An antibody Fv against a DUF2249 domain protein

The target was a DUF2249 domain-containing protein from unclassified Gammaproteobacteria, and the sequence may represent just one domain of it.

Target sequence: MRAKEITLDACDLEPPEPYELATAALKNLQPGEYVRLLIPRQPRILYPWLAEHSFMATTRRINDELFEIFIWAGHDTDTGSEINHMLK

Starting Fv, heavy chain (HC) and light chain (LC): VH: QVQLVQSGAEVKKPGSSVKVSCKASGGTFRNSAISWVRQAPGQGLEWMGGIVVIYGRTNYAQKFQGRVTITADESTSTAYMELSSLRSEDTAVYYCARGGDSEGSRFILSLNVLAIWGQGTTVTVSS VL: QSALTQPASVSASPGQSITISCTGTSSDIGDGYLPSWYQQHPGKAPKLLIFDASRRPSGVSHRFSGSKSGNTASLTISGLQAEDEADYYCSSRGRAKEQVFGTGTKVTVL

Modelled complex:
Amino acid sequence: MRAKEITLDACDLEPPEPYELATAALKNLQPGEYVRLLIPRQPRILYPWLAEHSFMATTRRINDELFEIFIWAGHDTDTGSEINHMLK
Amino acid sequence: QVQLVQSGAEVKKPGSSVKVSCKASGGTFRNSAISWVRQAPGQGLEWMGGIVVIYGRTNYAQKFQGRVTITADESTSTAYMELSSLRSEDTAVYYCARGGDSEGSRFILSLNVLAIWGQGTTVTVSS
Amino acid sequence: QSALTQPASVSASPGQSITISCTGTSSDIGDGYLPSWYQQHPGKAPKLLIFDASRRPSGVSHRFSGSKSGNTASLTISGLQAEDEADYYCSSRGRAKEQVFGTGTKVTVL
């Protein structure tokens, strides 16, 4: 089963707007869905929030001004496996 | 279905301003991003700027900085683009476009991935 | 921010395949940037054809495919048909949160 991506392009946003966008989307995340967040810098306050709410994340640094963060529910192991396979 | 309907054609004199409206229907306007793209006769597409509605945040192409103002009115689900100090080179079709794919589930706040377009508004600047 | 470079025109016969290039720099089409492609028929608004480098929106024919390598994005149209005669534009994120379009390519079906 292919997981469904919710792509959030936050590169045109300013802090804390990317955090607010990401956390709002994650509160409504459904089984089999994951968030792909595009962001111009690493979001310091998002990572603690993810851990606190049992989300898993993998970050790829594309360049100095572009990061790609994949976020899924920790209990959704099928989605996590698919993401890990995609990123290898 | 999300649709974007733009205001009608305008004829303007050099030095004046134009304000084009873009009314959205069939979707959640607050959780959208609206870009403005123009096309001069026989020319290519040129991104002018856009607005992320929920935050009221605007980004402008450097070429138009200082002459363009983009706003949104959530109560009427309408975005606006105002271009001032018009010149003949500003004669073009002006499009509004909403971020996202055709189903609106991806790139929903993008100023670049533009699945839904208005019909265009012709602005003619002549003396 | 300069426009992305595309060939001015491409032509081929029905049934053939064509590829349109879109060349920029590392700051707009380099690693991690995710270009889009638009089709525009005369007098009509652009239509999103490809996003995220290679994804097709629902309802877009599988004859259209996108790819990216280095600072160049490519759109391939296979099985060329008369209705594919149109202008094609790539786009990507540019510097300073600008969005940038390519110069455009006119496709002619012979």

The site ran along the strand from K4 to D9, through the loop from C11 to E14, and onto a helix bearing E17, E20 and L21. Beside it lay R36 and the stretch from I62 to L66. Antibody residues here carry HC or LC and are numbered sequentially along each chain, while unprefixed residues are the target's. All structures and binding effects were model predictions, and experiments might show otherwise.

In the starting design, CDR-H2 lay against L13, E14 and E17, CDR-H3 paired its backbone with T7, and the light chain made salt bridges to E5, D9, D12 and R36. Substitutions were made in pairs, so no outcome could be assigned to either partner alone.

The first round combined LC G32V in CDR-L1 with LC R93K in CDR-L3, and predicted binding was essentially unchanged. The glycine had only grazed I62 and L66, and valine found no lasting contact. Lysine kept the arginine's salt bridges to D9 and D12 and its contact with C11, suggesting that either positive side chain could serve there. The starting design was retained.

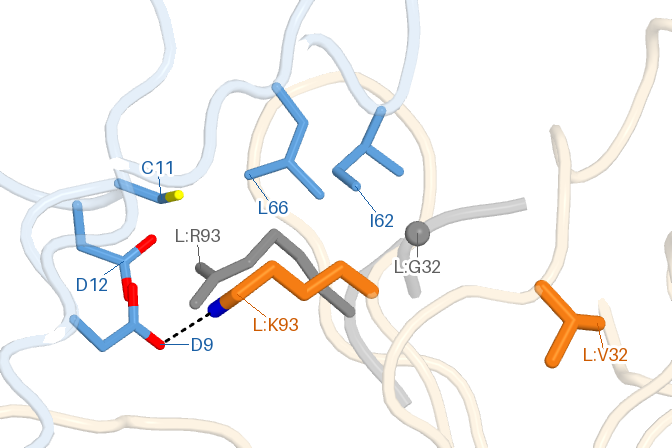
LC R93K and LC G32V with D9, C11, D12, I62 and L66, showing old side chains in gray, new ones in orange and target residues in blue. Throughout, dashed lines are the polar contacts of just the one model drawn; a bond that most other predictions lack is treated as absent in the text.

With HC N59R in CDR-H2 and HC L109G in CDR-H3, predicted affinity rose. The asparagine had hydrogen-bonded to D12, whereas the longer, positive arginine formed salt bridges with both D12 and E14, a natural match for this acidic loop. Glycine gave up the leucine's contact with L21, but HC I108 took that over and HC S110 settled against D9, perhaps because CDR-H3 had more freedom. This became the best design so far.

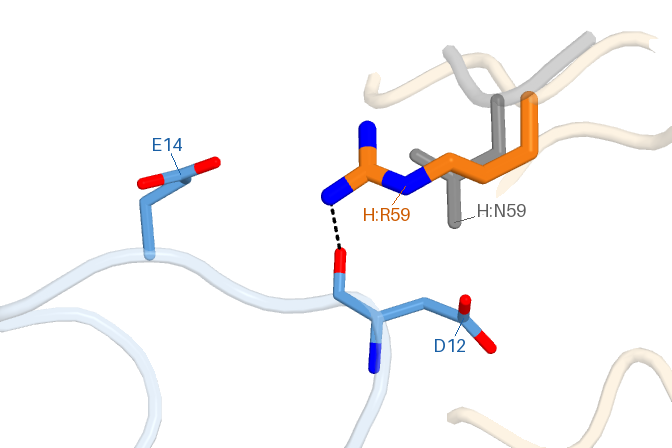
HC N59R beside D12 and E14.

Next came HC R59Q and, in CDR-H3, HC R106T, which together were predicted to impair binding. Neutral glutamine lost the salt bridges and only brushed D12, so the missing charge was a likely cause. HC R106 had been in slight contact with T7, and threonine made no consistent contact. CDR-L1 also lost contacts with N63 and L66. Neither substitution was kept.

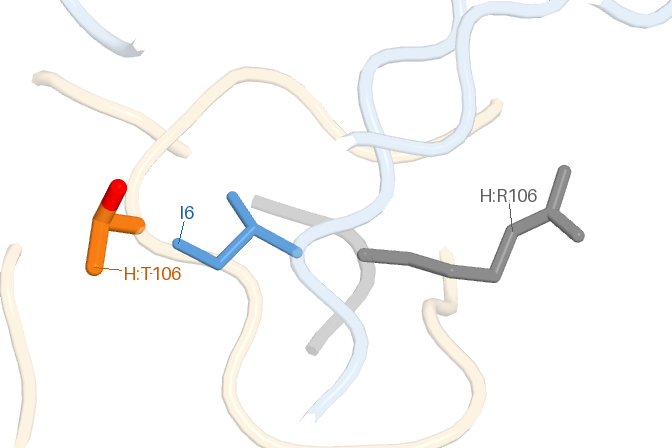
HC R106T near I6, with the old binder superposed on the new pose.

The pair HC Y55L, in CDR-H2, and HC L111G, in CDR-H3, underperformed badly in silico. The tyrosine had rested against L13 and E17 and hydrogen-bonded to E20. Leucine reached E17 and L21 but left L13 and E20, while glycine removed the side chain that had covered D12. HC V52 came off L13 and HC I108 off L21, so poorer coverage of these hydrophobic residues probably contributed. The pair was dropped.

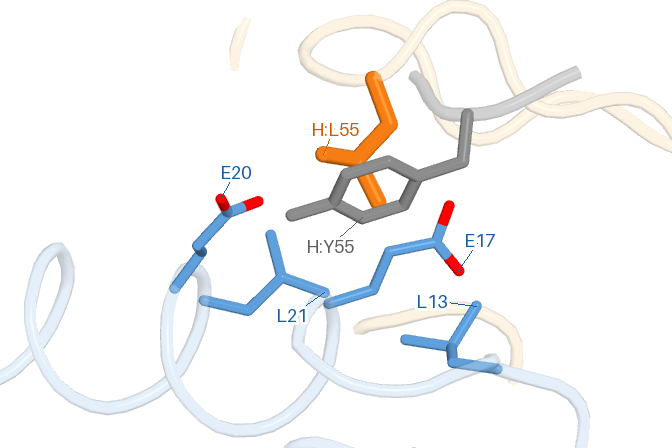
HC Y55L among L13, E17, E20 and L21.

Predicted binding was much weaker with HC R59Y and the CDR-L1 substitution LC L34T. Tyrosine still lay against D12 and hydrogen-bonded to its backbone, but could not replace the salt bridges to D12 and E14. Threonine lost the leucine's marginal contact with R36, and LC R93 lost its salt bridge to D9. The acidic surface appeared less well compensated, and both changes were discarded.

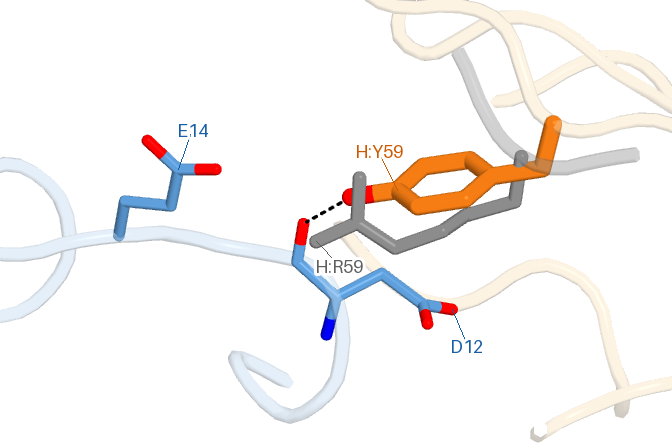
HC R59Y beside D12 and E14.

A design carrying HC G109N and HC L111F, both in CDR-H3, was predicted to bind far worse. Glycine had skimmed D9 and D12, and asparagine made only glancing contacts with L8, D9, L13 and L21. Phenylalanine kept the leucine's contact with D12 and added a hydrogen bond through its backbone. However, HC I108 left L21 and CDR-L1 lost its hydrogen bond to N63. The added bulk may have unsettled the loop, and it was not carried forward.

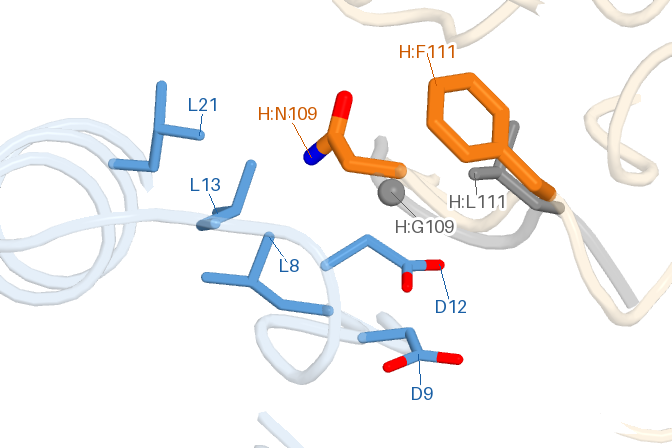
HC G109N and HC L111F with L8, D9, D12, L13 and L21.

When HC R57Q in CDR-H2 was paired with LC G32R, predicted affinity fell sharply. HC R57 had lain along E14 and formed a salt bridge with E17, but glutamine merely grazed this region. The new LC arginine traded a faint contact with I62 for equally faint ones with C11, P40 and E65. The Fv moved on the target, and HC R59 lost D12, consistent with the removal of a charged anchor. The design was set aside.

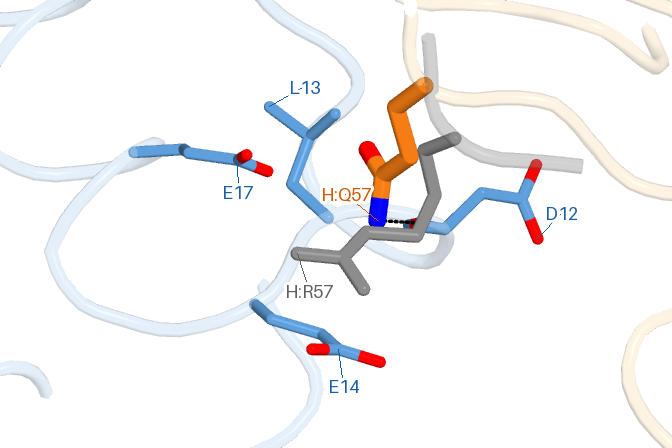
HC R57Q with D12, L13, E14 and E17.

HC Y55F, together with HC S105H in CDR-H3, outperformed the best design so far in silico. Without the hydroxyl, the hydrogen bond to E20 was gone, but the ring now lay against L13, E17, E20 and L21. A nonpolar ring plausibly suited this patch of leucines and glutamate methylenes. Histidine, like serine, only brushed E5, although neighboring HC R106 gained a backbone hydrogen bond to it. LC K97 engaged C11 and D12, while HC R59 lost its D12 salt bridge and kept the one to E14. Both substitutions were carried forward.

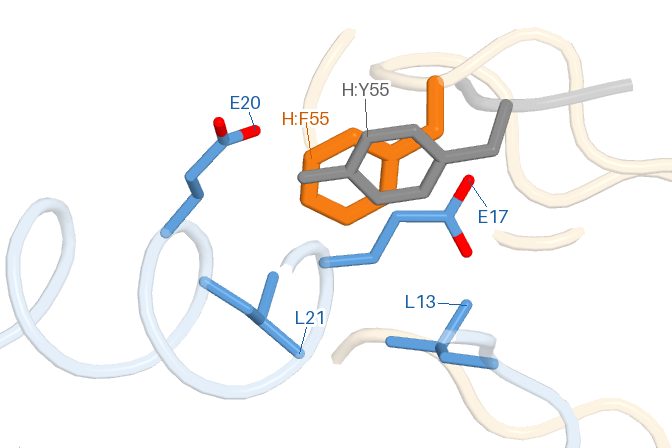
HC Y55F among L13, E17, E20 and L21.

The CDR-H3 pair HC G109K and HC N112D was predicted to impair binding severely. Both original residues had been in light contact with D9. Lysine formed no salt bridge with it, only grazing T7, D9 and L21, and aspartate put a negative charge close to it. The backbone hydrogen bonds from HC R106 to E5 and HC I108 to T7 disappeared. Repulsion, crowding or both may have disrupted the strand pairing, and the pair was rejected.

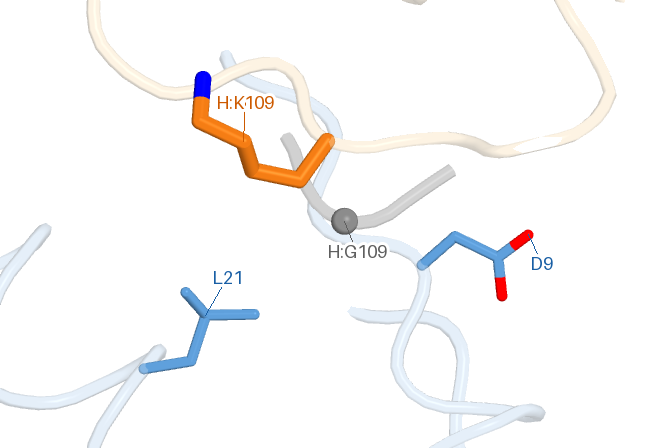
HC G109K near D9 and L21.

HC F55Q with LC G32H gave far weaker predicted binding. Glutamine kept L13 and E17 and hydrogen-bonded to the E14 backbone, but abandoned E20 and L21, as might be expected of a polar replacement for the ring. Histidine just brushed N63, adding nothing to the glycine's loose contacts. The Fv repositioned, HC V52 left L13, and HC R57 switched its salt bridge from E17 to E14. Neither change was retained.

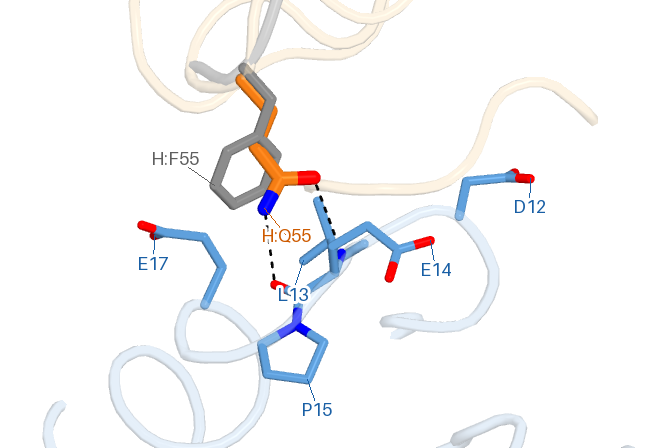
HC F55Q with D12, L13, E14, P15 and E17, with the old binder superposed on the new pose.

Another round brought HC F55M and, in CDR-L1, LC D31Y, and the design was predicted to bind worse. Methionine held L13, E17 and L21 but not E20. Tyrosine preserved the aspartate's backbone hydrogen bond to N63, leaned against that residue and hydrogen-bonded to E65, while LC K97 lost its packing against D12. With gains and losses mixed, the contacts did not clearly explain the decline. The best design so far stood.

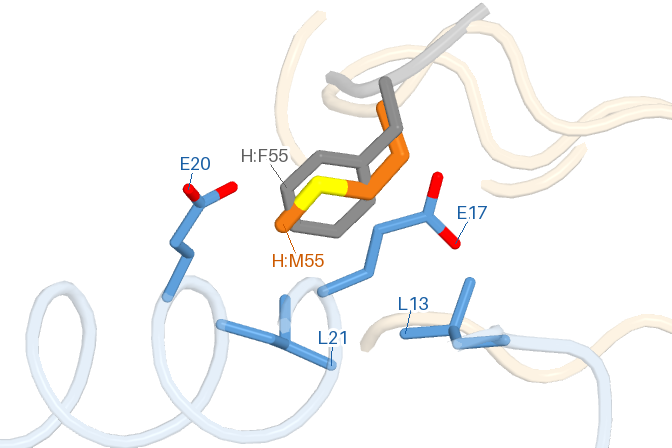
HC F55M among L13, E17, E20 and L21.

Predicted affinity dropped steeply with HC R59F and HC G109H. Phenylalanine stayed against D12 but could offer neither the arginine's hydrogen bond to the D12 backbone nor its salt bridge to E14. Histidine reached L21, which glycine had not, yet HC V52, HC F55 and HC R57 all came away from L13. CDR-H2 seemed to have lost much of its seat, and the pair was dropped.

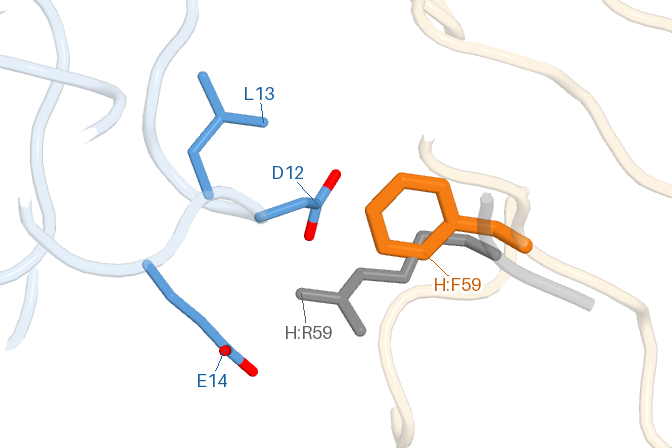
HC R59F with D12, L13 and E14.

The reversion HC F55Y, combined with LC R93A, underperformed by a wide margin in silico. Tyrosine hydrogen-bonded to E20 and the E17 backbone but lost L13 and L21. Alanine gave up the salt bridges to D9 and D12 and the contact with C11. Since tyrosine had served in earlier designs, the lost charge was the likelier culprit, though the two effects were not separated. Both were discarded.

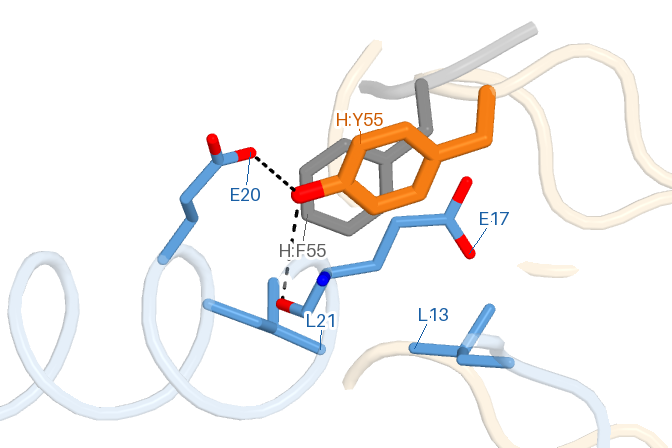
HC F55Y among L13, E17, E20 and L21.

HC F55W and the CDR-H3 substitution HC S110Y were predicted to impair binding greatly. Despite its size, tryptophan covered only L13 and E17, losing E20 and L21. Tyrosine pressed against D9 where serine had just skimmed it, but HC R57 left L13 and HC R59 exchanged its E14 salt bridge for one with D12. The larger rings may have fitted poorly, and neither was kept.

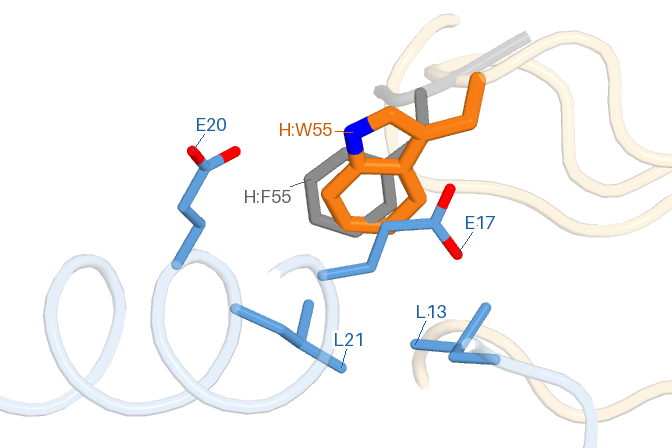
HC F55W among L13, E17, E20 and L21.

HC R59F returned alongside LC R93M, and predicted binding was much weaker. Phenylalanine again kept only its packing against D12. Methionine preserved the C11 contact but not the salt bridges to D9 and D12, and HC L111 also left D12. Nonpolar side chains apparently could not stand in for positive charge around this acidic loop. The design was set aside.

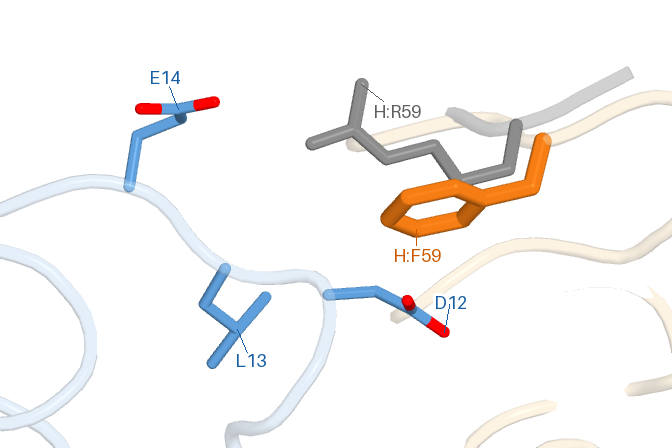
HC R59F next to D12, L13 and E14.

With HC R57I and the CDR-L2 substitution LC R55K, predicted affinity fell a long way. Isoleucine touched L13 and E17 but lost the contact with E14 and the salt bridge to E17. LC R55 had bridged to E5 despite lying near the like-charged R36, whereas lysine made no lasting contact, so keeping the charge did not keep the interaction. The Fv shifted, probably because anchors on both chains had gone. The pair was not retained.

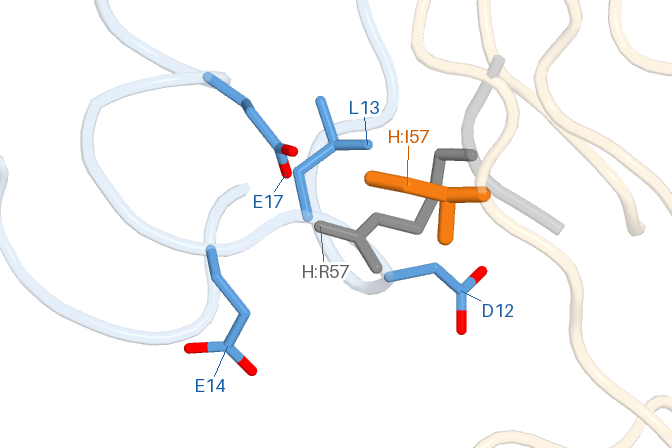
HC R57I with D12, L13, E14 and E17.

The adjacent CDR-H2 substitutions HC I54F and HC F55L were predicted to bind far worse. The isoleucine had made no consistent contact, and the new phenylalanine reached E20. Leucine, however, held only L13 and E17, and HC L111 came off D12. Moving the ring one position along apparently did not reproduce its fit, and both changes were dropped.

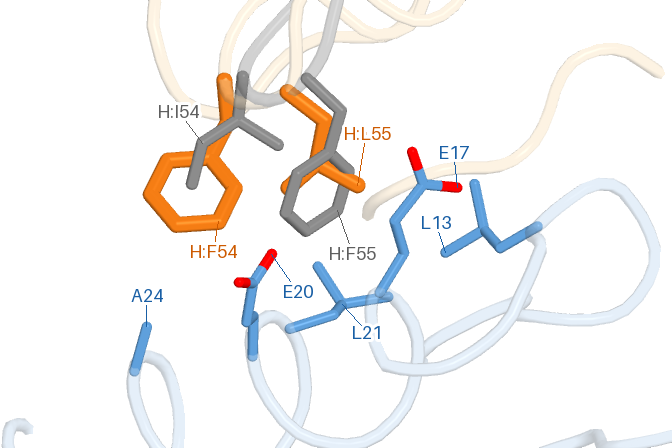
HC F55L and HC I54F with L13, E17, E20, L21 and A24.

HC G104N in CDR-H3 and LC P35V in CDR-L1 were predicted to improve binding. The glycine had only brushed K4 and E5, whereas asparagine formed a backbone-to-backbone hydrogen bond with E5. HC D101 gained a salt bridge to K4 and the HC S102 backbone hydrogen-bonded to it, although HC R106 lost a salt bridge to E33 and came close to the positive K4. Extended pairing with the strand may explain the gain. Neither proline nor valine at LC 35 held a target contact, so any effect there was presumably indirect. Both were kept.

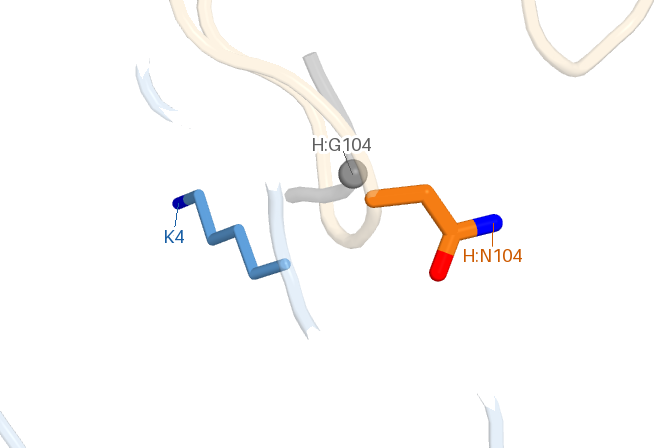
HC G104N beside K4.

That design was the best overall, carrying HC Y55F, HC N59R, HC G104N, HC S105H, HC L109G and LC P35V. It far outperformed the start in silico, and its interface was predicted with confidence.

Final Fv: VH: QVQLVQSGAEVKKPGSSVKVSCKASGGTFRNSAISWVRQAPGQGLEWMGGIVVIFGRTRYAQKFQGRVTITADESTSTAYMELSSLRSEDTAVYYCARGGDSENHRFIGSLNVLAIWGQGTTVTVSS VL: QSALTQPASVSASPGQSITISCTGTSSDIGDGYLVSWYQQHPGKAPKLLIFDASRRPSGVSHRFSGSKSGNTASLTISGLQAEDEADYYCSSRGRAKEQVFGTGTKVTVL

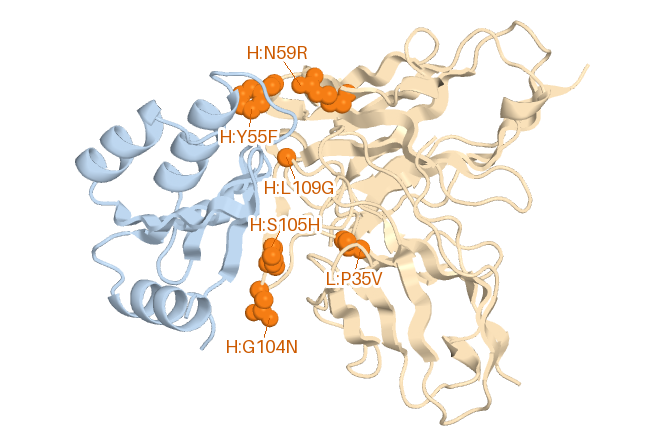
The whole final complex, with the target in pale blue, the binder in pale orange and side chains that differ from the start as orange spheres.

For this target, the predictions favored a CDR-H3 that paired its backbone with E5, T7 and D9, with HC H105 hydrogen-bonding to E5 and T7, HC I108 against I6 and L8, and HC L111 over D12. Glycine did best at HC 109, though it was never tested alone. Over L13, E17, E20 and L21 they favored phenylalanine at HC 55, supported by HC V52, and none of the other side chains tried matched its coverage.

They also favored positive side chains facing the acidic residues: arginine at HC 57 for E17, at HC 59 for D12 and E14, at LC 55 for E5 and at LC 95 for E65, and arginine or lysine at LC 93 for D9 and D12. Aspartates at HC 101 and LC 52 complemented K4 and R36. The changes to avoid, on these predictions, were neutralizing HC 57, HC 59 or LC 93, placing an acid beside D9, and adding bulk at HC 109 to 111.